A tyrosine offers its hydroxyl at the edge of a leucine-rich patch on our target, a bacterial sigma-70 family RNA polymerase sigma factor. Facing it is a helical minibinder of 73 residues.

The target sequence is: MIEGKILIWRLKYGSSDALQRIYEKYVAYLVTLATALLNDVSAAEDIVHDVFVSFAQSTEKLRLEGSLKAYLATCVVNRVRDRVRTRQRQPARLDEACSICSTANGPELSAVCGEELQKLSCAITKLPYEQKEVIILHLQGGLMFKQIAESQNLSINTVQSRYRYALDKLRSLLNSEMT

The starting binder is: MSEKEKEDKIFNEALEEYDKQFEKFIEKNGLSDLEYKAQKRQSRFKMKLLKELGGDFDKIIELIEKEIEKLKQ

Structure prediction before any mutation:
Amino acid sequence: MIEGKILIWRLKYGSSDALQRIYEKYVAYLVTLATALLNDVSAAEDIVHDVFVSFAQSTEKLRLEGSLKAYLATCVVNRVRDRVRTRQRQPARLDEACSICSTANGPELSAVCGEELQKLSCAITKLPYEQKEVIILHLQGGLMFKQIAESQNLSINTVQSRYRYALDKLRSLLNSEMT
Amino acid sequence: MSEKEKEDKIFNEALEEYDKQFEKFIEKNGLSDLEYKAQKRQSRFKMKLLKELGGDFDKIIELIEKEIEKLKQ
Repeated sequence: MIEGKILIWRLKYGSSDALQRIYEKYVAYLVTLATALLNDVSAAEDIVHDVFVSFAQSTEKLRLEGSLKAYLATCVVNRVRDRVRTRQRQPARLDEACSICSTANGPELSAVCGEELQKLSCAITKLPYEQKEVIILHLQGGLMFKQIAESQNLSINTVQSRYRYALDKLRSLLNSEMT
Repeated sequence: MSEKEKEDKIFNEALEEYDKQFEKFIEKNGLSDLEYKAQKRQSRFKMKLLKELGGDFDKIIELIEKEIEKLKQ
């Protein structure tokens, strides 16, 4: 928290070094988060770079009320939601993450990803987006439920319910695949 | 220390070993740091999710150890 406020202060006084340090600190985290939500690494990279461009252009007005990590994650999620909304208006692309995890990522990535992790990846693609978003923000993004609720303008009860429903659905999907 | 706290400690130690071996894998193969760091983070997320789902703890640790062995090849 204190480190993030120092880096924001350096940005306000025109230091390109501070922007580079923030980029290096968070780019892998943010790309990973967006990739998990979209199942599309190229789109995720585009979104994250757009977030950093917008961040650099608006730092003079930025007042950090919480952690910089949570702020940047919120910016990414908002752009991801816009892209997901656009995809829902198009003909469905079924099970992209499952296909990508099994063979579409190439032999090297398939050799590193074990079968049990691949089955879990496939199950995650079957979650409603809102439920997938909460489990990813909490478990991968490291955000507390209160932080998720504040950043997404939701009640904490809604966040908790989505999390529980997500876990229940995953348990059901993984058990049915045991046959 | 409770049984859950003991399991959490063992789990976190396994994840730390996975991180260490993944970094060695990246260095050994001269690969893109960003893409492979993202892959590491995604694998870690799935390991955490399996633990959160409440499966057999010993089998979860066994899975992590299997993933570590794949990285050492």

Every structure and binding verdict here comes from computation, with no experimental measurement behind it.

At the start, the binder's second helix lays F45, L49 and L53 on the patch, while its E52 hydrogen-bonds to that tyrosine, target Y163. The third helix sits near target L117. Each candidate adds substitutions to the baseline, the best design so far, and is compared with it.

## Positions 53 and 67

True or false: L to W at position 53 and E to M at position 67 leave binding about equal? False; predicted binding is far worse.

Binder L53 nestles against target L167, L170 and R171. Tryptophan may be too bulky there, but the candidate cannot be placed reliably on the target, so neither substitution can be singled out.

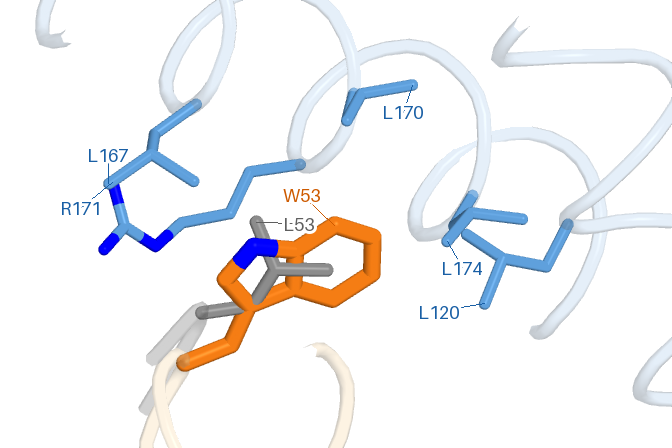
L to W at position 53, with the old side chain gray, the new one orange, and target residues including L167, L170 and R171 blue. Only one of the repeated predictions is pictured each time, with dashes for its possible hydrogen bonds; the description keeps to bonds found in a majority of the models.

## Positions 49 and 67

Do L to M at position 49 and E to F at position 67 improve complementarity? No, modelled binding worsens sharply.

Binder M49 keeps most of leucine's hydrophobic partners but misses target I124. Binder F67 reaches target C113 while giving up a hydrogen bond to the backbone of target G114. Branched leucine may fill its pocket better, though either change could be responsible.

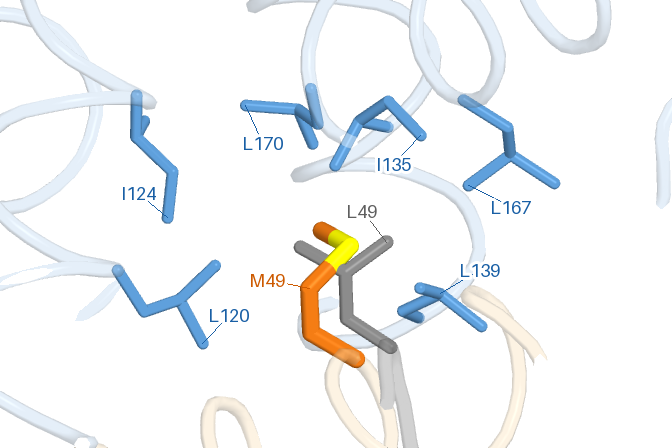
L to M at position 49, among target L120, I124, I135, L139 and L170.

## Positions 50 and 63

Would you expect L to M at position 50 and L to K at position 63 to destabilise the complex? Yes, it is predicted to be less stable.

Binder residue 50 moves from target L120 to L117. Binder K63 forms a salt bridge with target E116 but leaves L117. A charge pair that competes with water may not repay the lost hydrophobic packing.

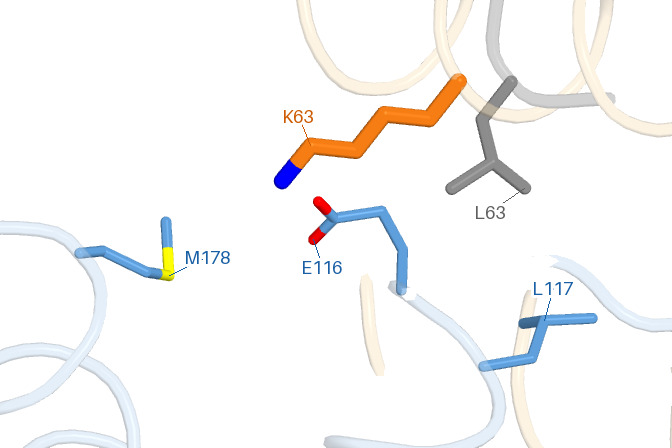
L to K at position 63, beside target E116 and L117.

## Positions 52, 53 and 70

Would you keep or cut E to M at position 52, L to K at position 53 and K to D at position 70? Cut; computed binding falls steeply.

Methionine loses glutamate's hydrogen bond to target Y163, and binder K53 abandons target L167 and L170, lying along R171 and L174. Binder D70 has no steady partner. The losses at 52 and 53 seem the likelier causes.

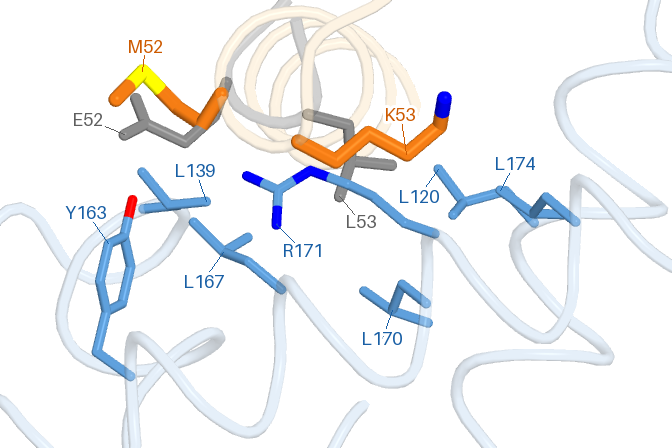
L to K at position 53 and E to M at position 52, near target Y163, L167, L170 and R171.

## Positions 45 and 67

Is binding preserved, improved or reduced after F to M at position 45 and E to V at position 67? Improved, by prediction, and both substitutions enter the baseline.

Binder M45 retains target L139 and Q140 but loses I124, I135 and I136. Binder V67 drops glutamate's contacts and only grazes target V112, while binder A38 gains target T32. These contacts, mostly losses, do not explain the improvement.

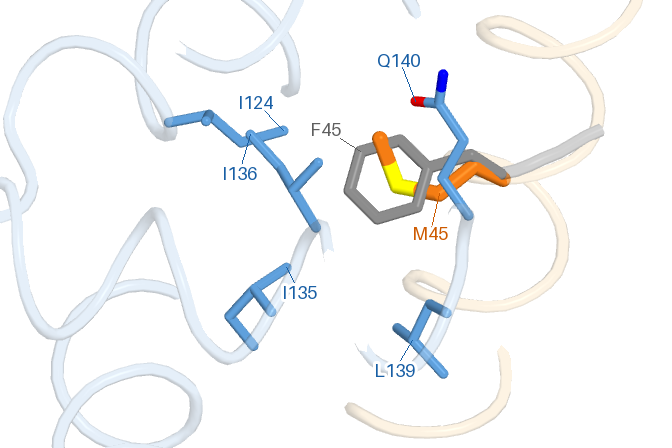
F to M at position 45, with target I124, I135, I136, L139 and Q140.

## Positions 48, 52 and 63

Is it true that binding stays level with K to F at position 48, E to D at position 52 and L to M at position 63? No, the candidate is predicted to bind far worse.

Phenylalanine cannot replace the hydrogen bond from binder K48 to the backbone of target L139. The shorter D52 still bonds to target Y163 but no longer rests on L139. Binder M63 adds target E116, which apparently cannot offset the looser hold around L139.

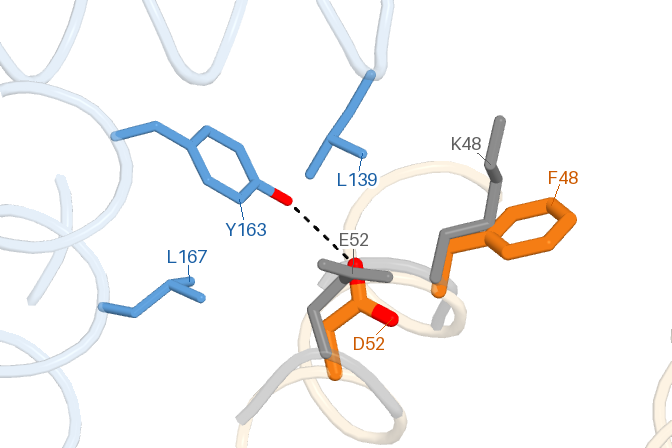
E to D at position 52 and K to F at position 48, near target L139 and Y163.

## Positions 41, 63 and 71

Does the fit improve with R to M at position 41, L to N at position 63 and L to S at position 71? No, expected binding is much weaker.

Binder residue 41 trades target Y29 for Q140. On the third helix, small polar side chains give up the leucines' packing against target L117 and V112, and the binder shifts. Those leucines may help hold it in place.

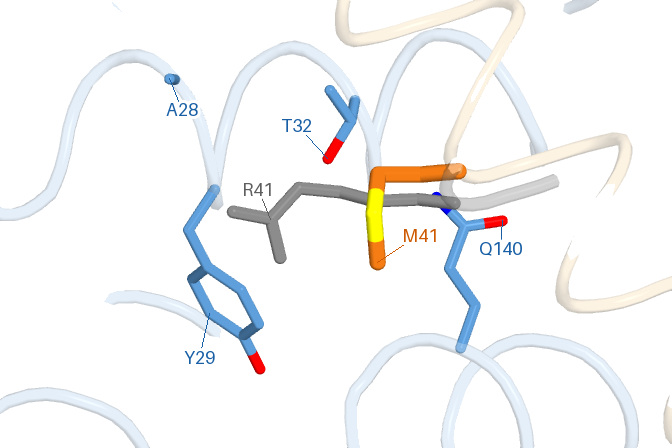
R to M at position 41, near target Y29, T32 and Q140.

## Positions 38 and 53

Should A to K at position 38 and L to N at position 53 destabilise the complex? Yes, severely, according to the prediction.

No dependable bound arrangement emerges, so we can only reason from the old contacts. Lysine brings length and charge where alanine meets target T32, and polar asparagine seems a poor partner for target L167 and L170.

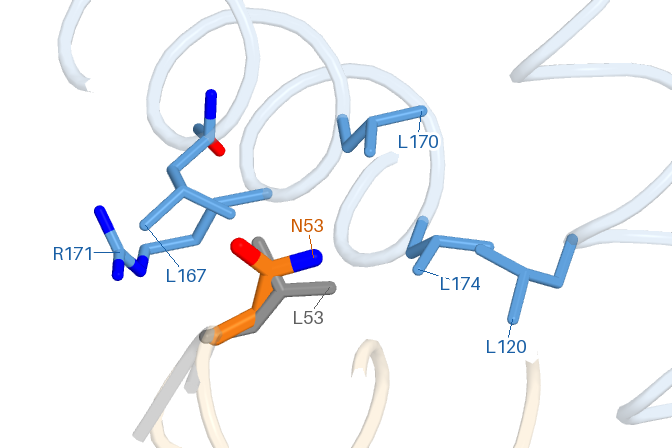
L to N at position 53, with target L167, L170 and R171.

## Positions 38, 50 and 53

What is your call on A to M at position 38, L to K at position 50 and L to M at position 53? Cut them; predicted binding is far poorer.

The binder sits differently, with its residue 38 meeting target K146 instead of T32. Binder K50 loses target L120, and binder M53 loses target L170. Crowding at 38 or poorer packing on the leucine patch could each drive the move.

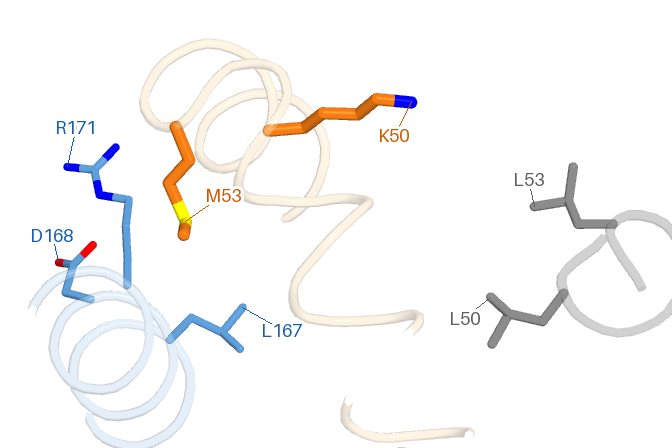
L to M at position 53 and L to K at position 50, with the old binder overlaid on the new pose near target L167, D168 and R171.

## Positions 41 and 46

Does binding hold, rise or fall after R to M at position 41 and K to G at position 46? It roughly holds in the model, and the baseline stays.

Binder M41 again swaps target Y29 for Q140. Glycine loses the hydrogen bond to target S121, while binder M47 picks up target L117, perhaps compensating. Since M41 is tolerated here, its earlier setback more likely traces to positions 63 and 71.

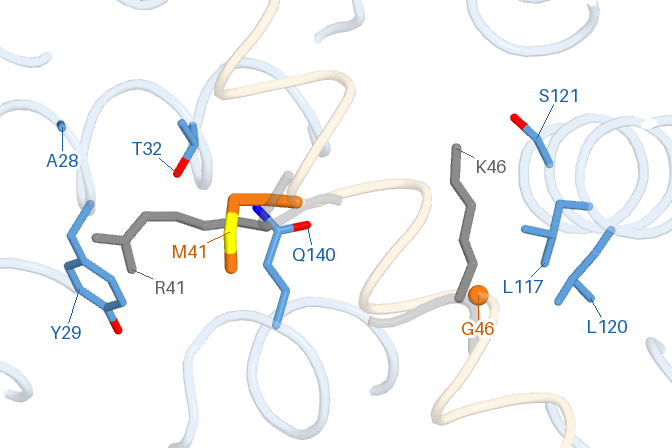
R to M at position 41 and K to G at position 46, with target T32, L120, S121 and Q140.

## Positions 45 and 46

True or false: a candidate with M to K at position 45 and K to S at position 46 matches the baseline? False; its computed binding is far worse.

It finds no reliable placement on the target. Because position 46 has just tolerated glycine, suspicion falls on binder K45, which puts a charge where methionine lies against target L139 and Q140.

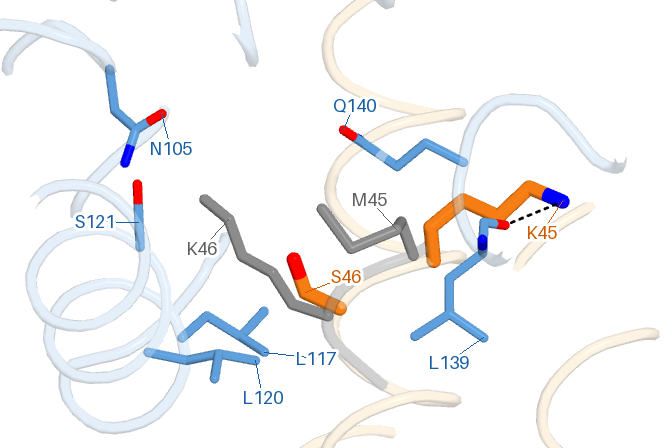
K to S at position 46 and M to K at position 45, with target L120, S121, L139 and Q140.

## Positions 34, 35 and 41

Do L to F at position 34, E to H at position 35 and R to K at position 41 improve complementarity? Yes, predicted binding improves, and all three join the baseline.

Binder F34 keeps target V27 and A28 and extends to V31 and E45. Binder H35 meets target V41, where glutamate had no steady partner, and binder K41 exchanges target Y29 for Q140. The rings plausibly cover this valine-rich surface better, though no substitution earns the credit alone.

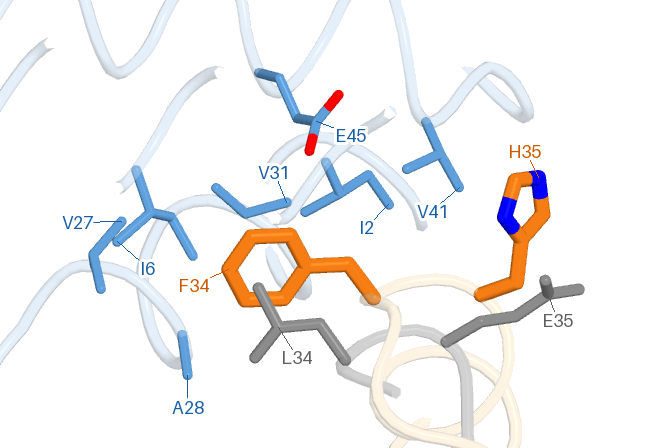
L to F at position 34 and E to H at position 35, against target V27, A28, V31, V41 and E45.

## Positions 38 and 70

Would A to I at position 38 and K to F at position 70 unsettle the complex? Yes, modelled stability drops.

Binder I38 gains target V31 but loses T35, and nearby binder F34, K41 and Q42 lose target E45, Q140 and A36 respectively. This suggests that isoleucine props the helix away. Binder F70, meanwhile, trades target A111 for E108 and V112.

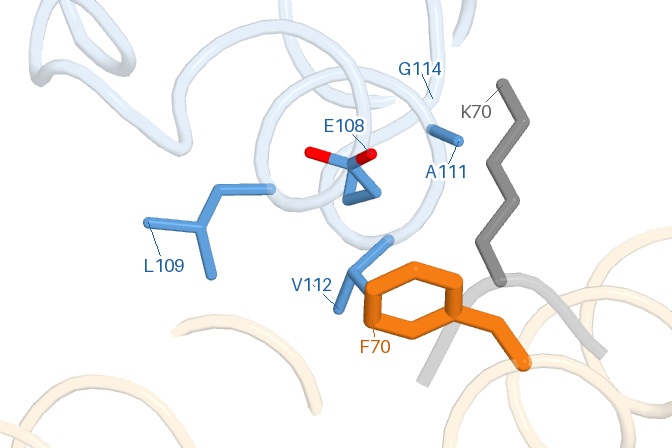
K to F at position 70, near target E108, A111 and V112.

## Positions 36, 38 and 70

Would you keep Y to L at position 36 together with A to I at position 38 and K to F at position 70? No, cut them; predicted binding worsens.

Binder Y36 only brushes target L109, and leucine makes no lasting contact. Binder F70 spreads over target E108, L109 and V112, but the same losses recur around binder I38, which now also leaves target T32. Crowding again seems plausible.

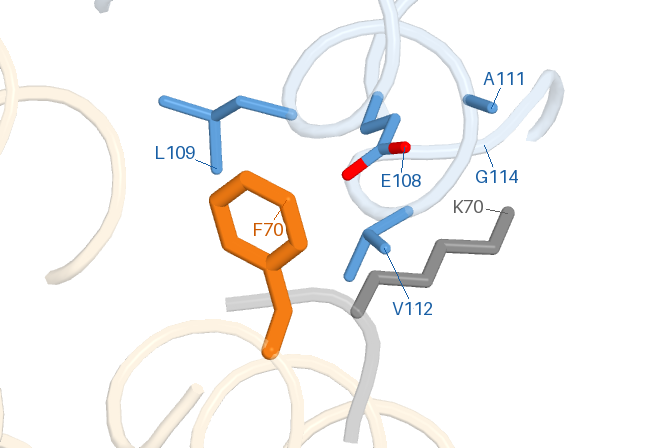
K to F at position 70, beside target E108, L109 and V112.

## Positions 32 and 46

Is binding preserved, improved or reduced following S to N at position 32 and K to L at position 46? It is predicted to be preserved, so neither is carried forward.

Binder residue 32, in a loop, has no stable contact either way. Binder L46 loses target I124 and the hydrogen bond to S121 but reaches I100 and L117, apparently an even trade.

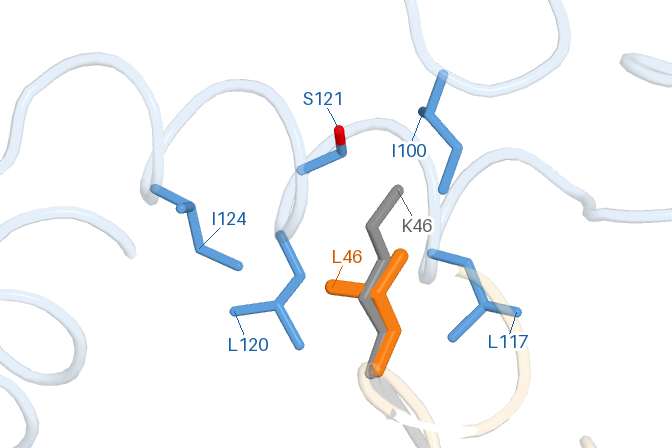
K to L at position 46, among target I100, L117, L120 and S121.

## Positions 34 and 37

Is it true that F to W at position 34 and K to P at position 37 make little difference? No, computed binding is much worse.

Binder W34 loses target A28, the binder shifts, and its A38 and Q42 part from target T35 and A36. Position 37 scarcely touches the target, but proline lacks a backbone hydrogen-bond donor and may distort the helix. The larger ring could also contribute.

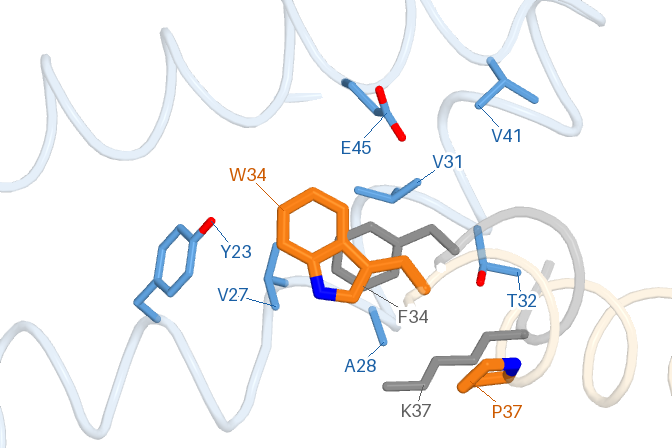
F to W at position 34 and K to P at position 37, near target V27, A28, V31 and T32.

## Positions 32 and 70

Do S to N at position 32 and K to F at position 70 give a better fit? No, modelled binding is essentially unchanged, and the baseline stands.

Binder N32 again lacks a steady partner, while binder F70 exchanges target A111 for L109 and V112. With F70 tolerated here, I38 becomes the likelier culprit in the candidates that carry both.

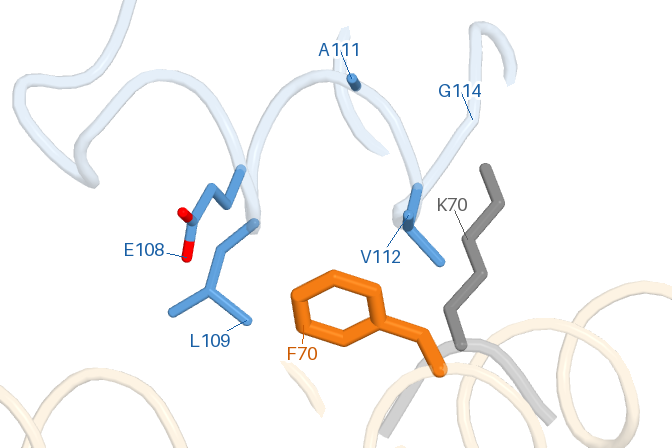
K to F at position 70, with target L109, A111 and V112.

## Positions 33, 37 and 48

Would you expect D to L at position 33, K to H at position 37 and K to D at position 48 to destabilise the complex? Yes, the predicted loss is large.

Binder residues 33 and 37 have little target contact before or after. Aspartate at 48 cannot donate lysine's hydrogen bond to the backbone of target L139, echoing the loss with phenylalanine. That is the likeliest visible cause, although effects on the binder's own fold remain possible.

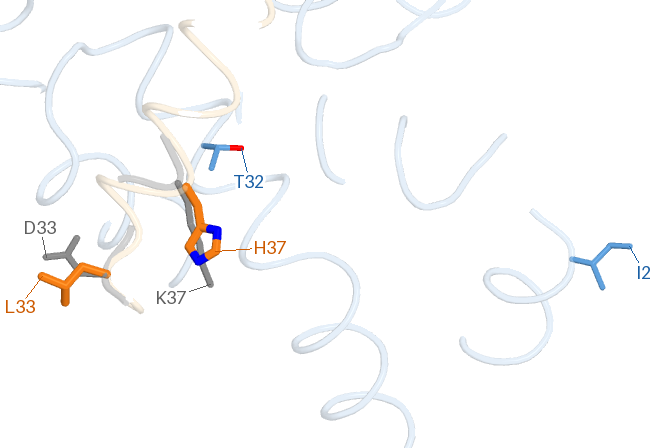
K to H at position 37 and D to L at position 33, with target I2 and T32.

## What the target asks for

The best design overall is: MSEKEKEDKIFNEALEEYDKQFEKFIEKNGLSDFHYKAQKKQSRMKMKLLKELGGDFDKIIELIEKVIEKLKQ

It is predicted to bind better than the start, and carries L to F at position 34, E to H at position 35, R to K at position 41, F to M at position 45 and E to V at position 67.

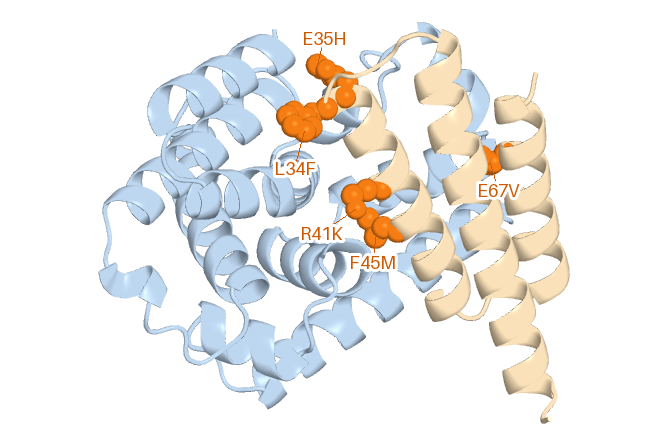
The final complex, with the target pale blue, the binder pale orange and the side chains that differ from the start as orange spheres.

Because the substitutions come in groups, each preference is an inference. The predictions favor a second helix that sets leucines 49, 50 and 53 into the patch formed by target L120, I124, I135, L139, L167 and L170, with an uncharged, hydrophobic residue such as methionine at 45. At the rim, they favor binder K48 bonding to the backbone of target L139 and binder E52 reaching target Y163.

Toward that helix's start, they favor binder F34 and H35 over target V27, V31 and V41, alongside lysine at 41 and a small alanine at 38 against target T32 and T35. On the third helix, leucines 63 and 71 suit target L117 and V112, while binder positions 32, 41, 46 and 70 show some latitude. The changes to avoid, on these predictions, are charged or polar replacements for the hydrophobic anchors, extra bulk at 38 or 53, proline within the helix, and loss of the rim's hydrogen bonds.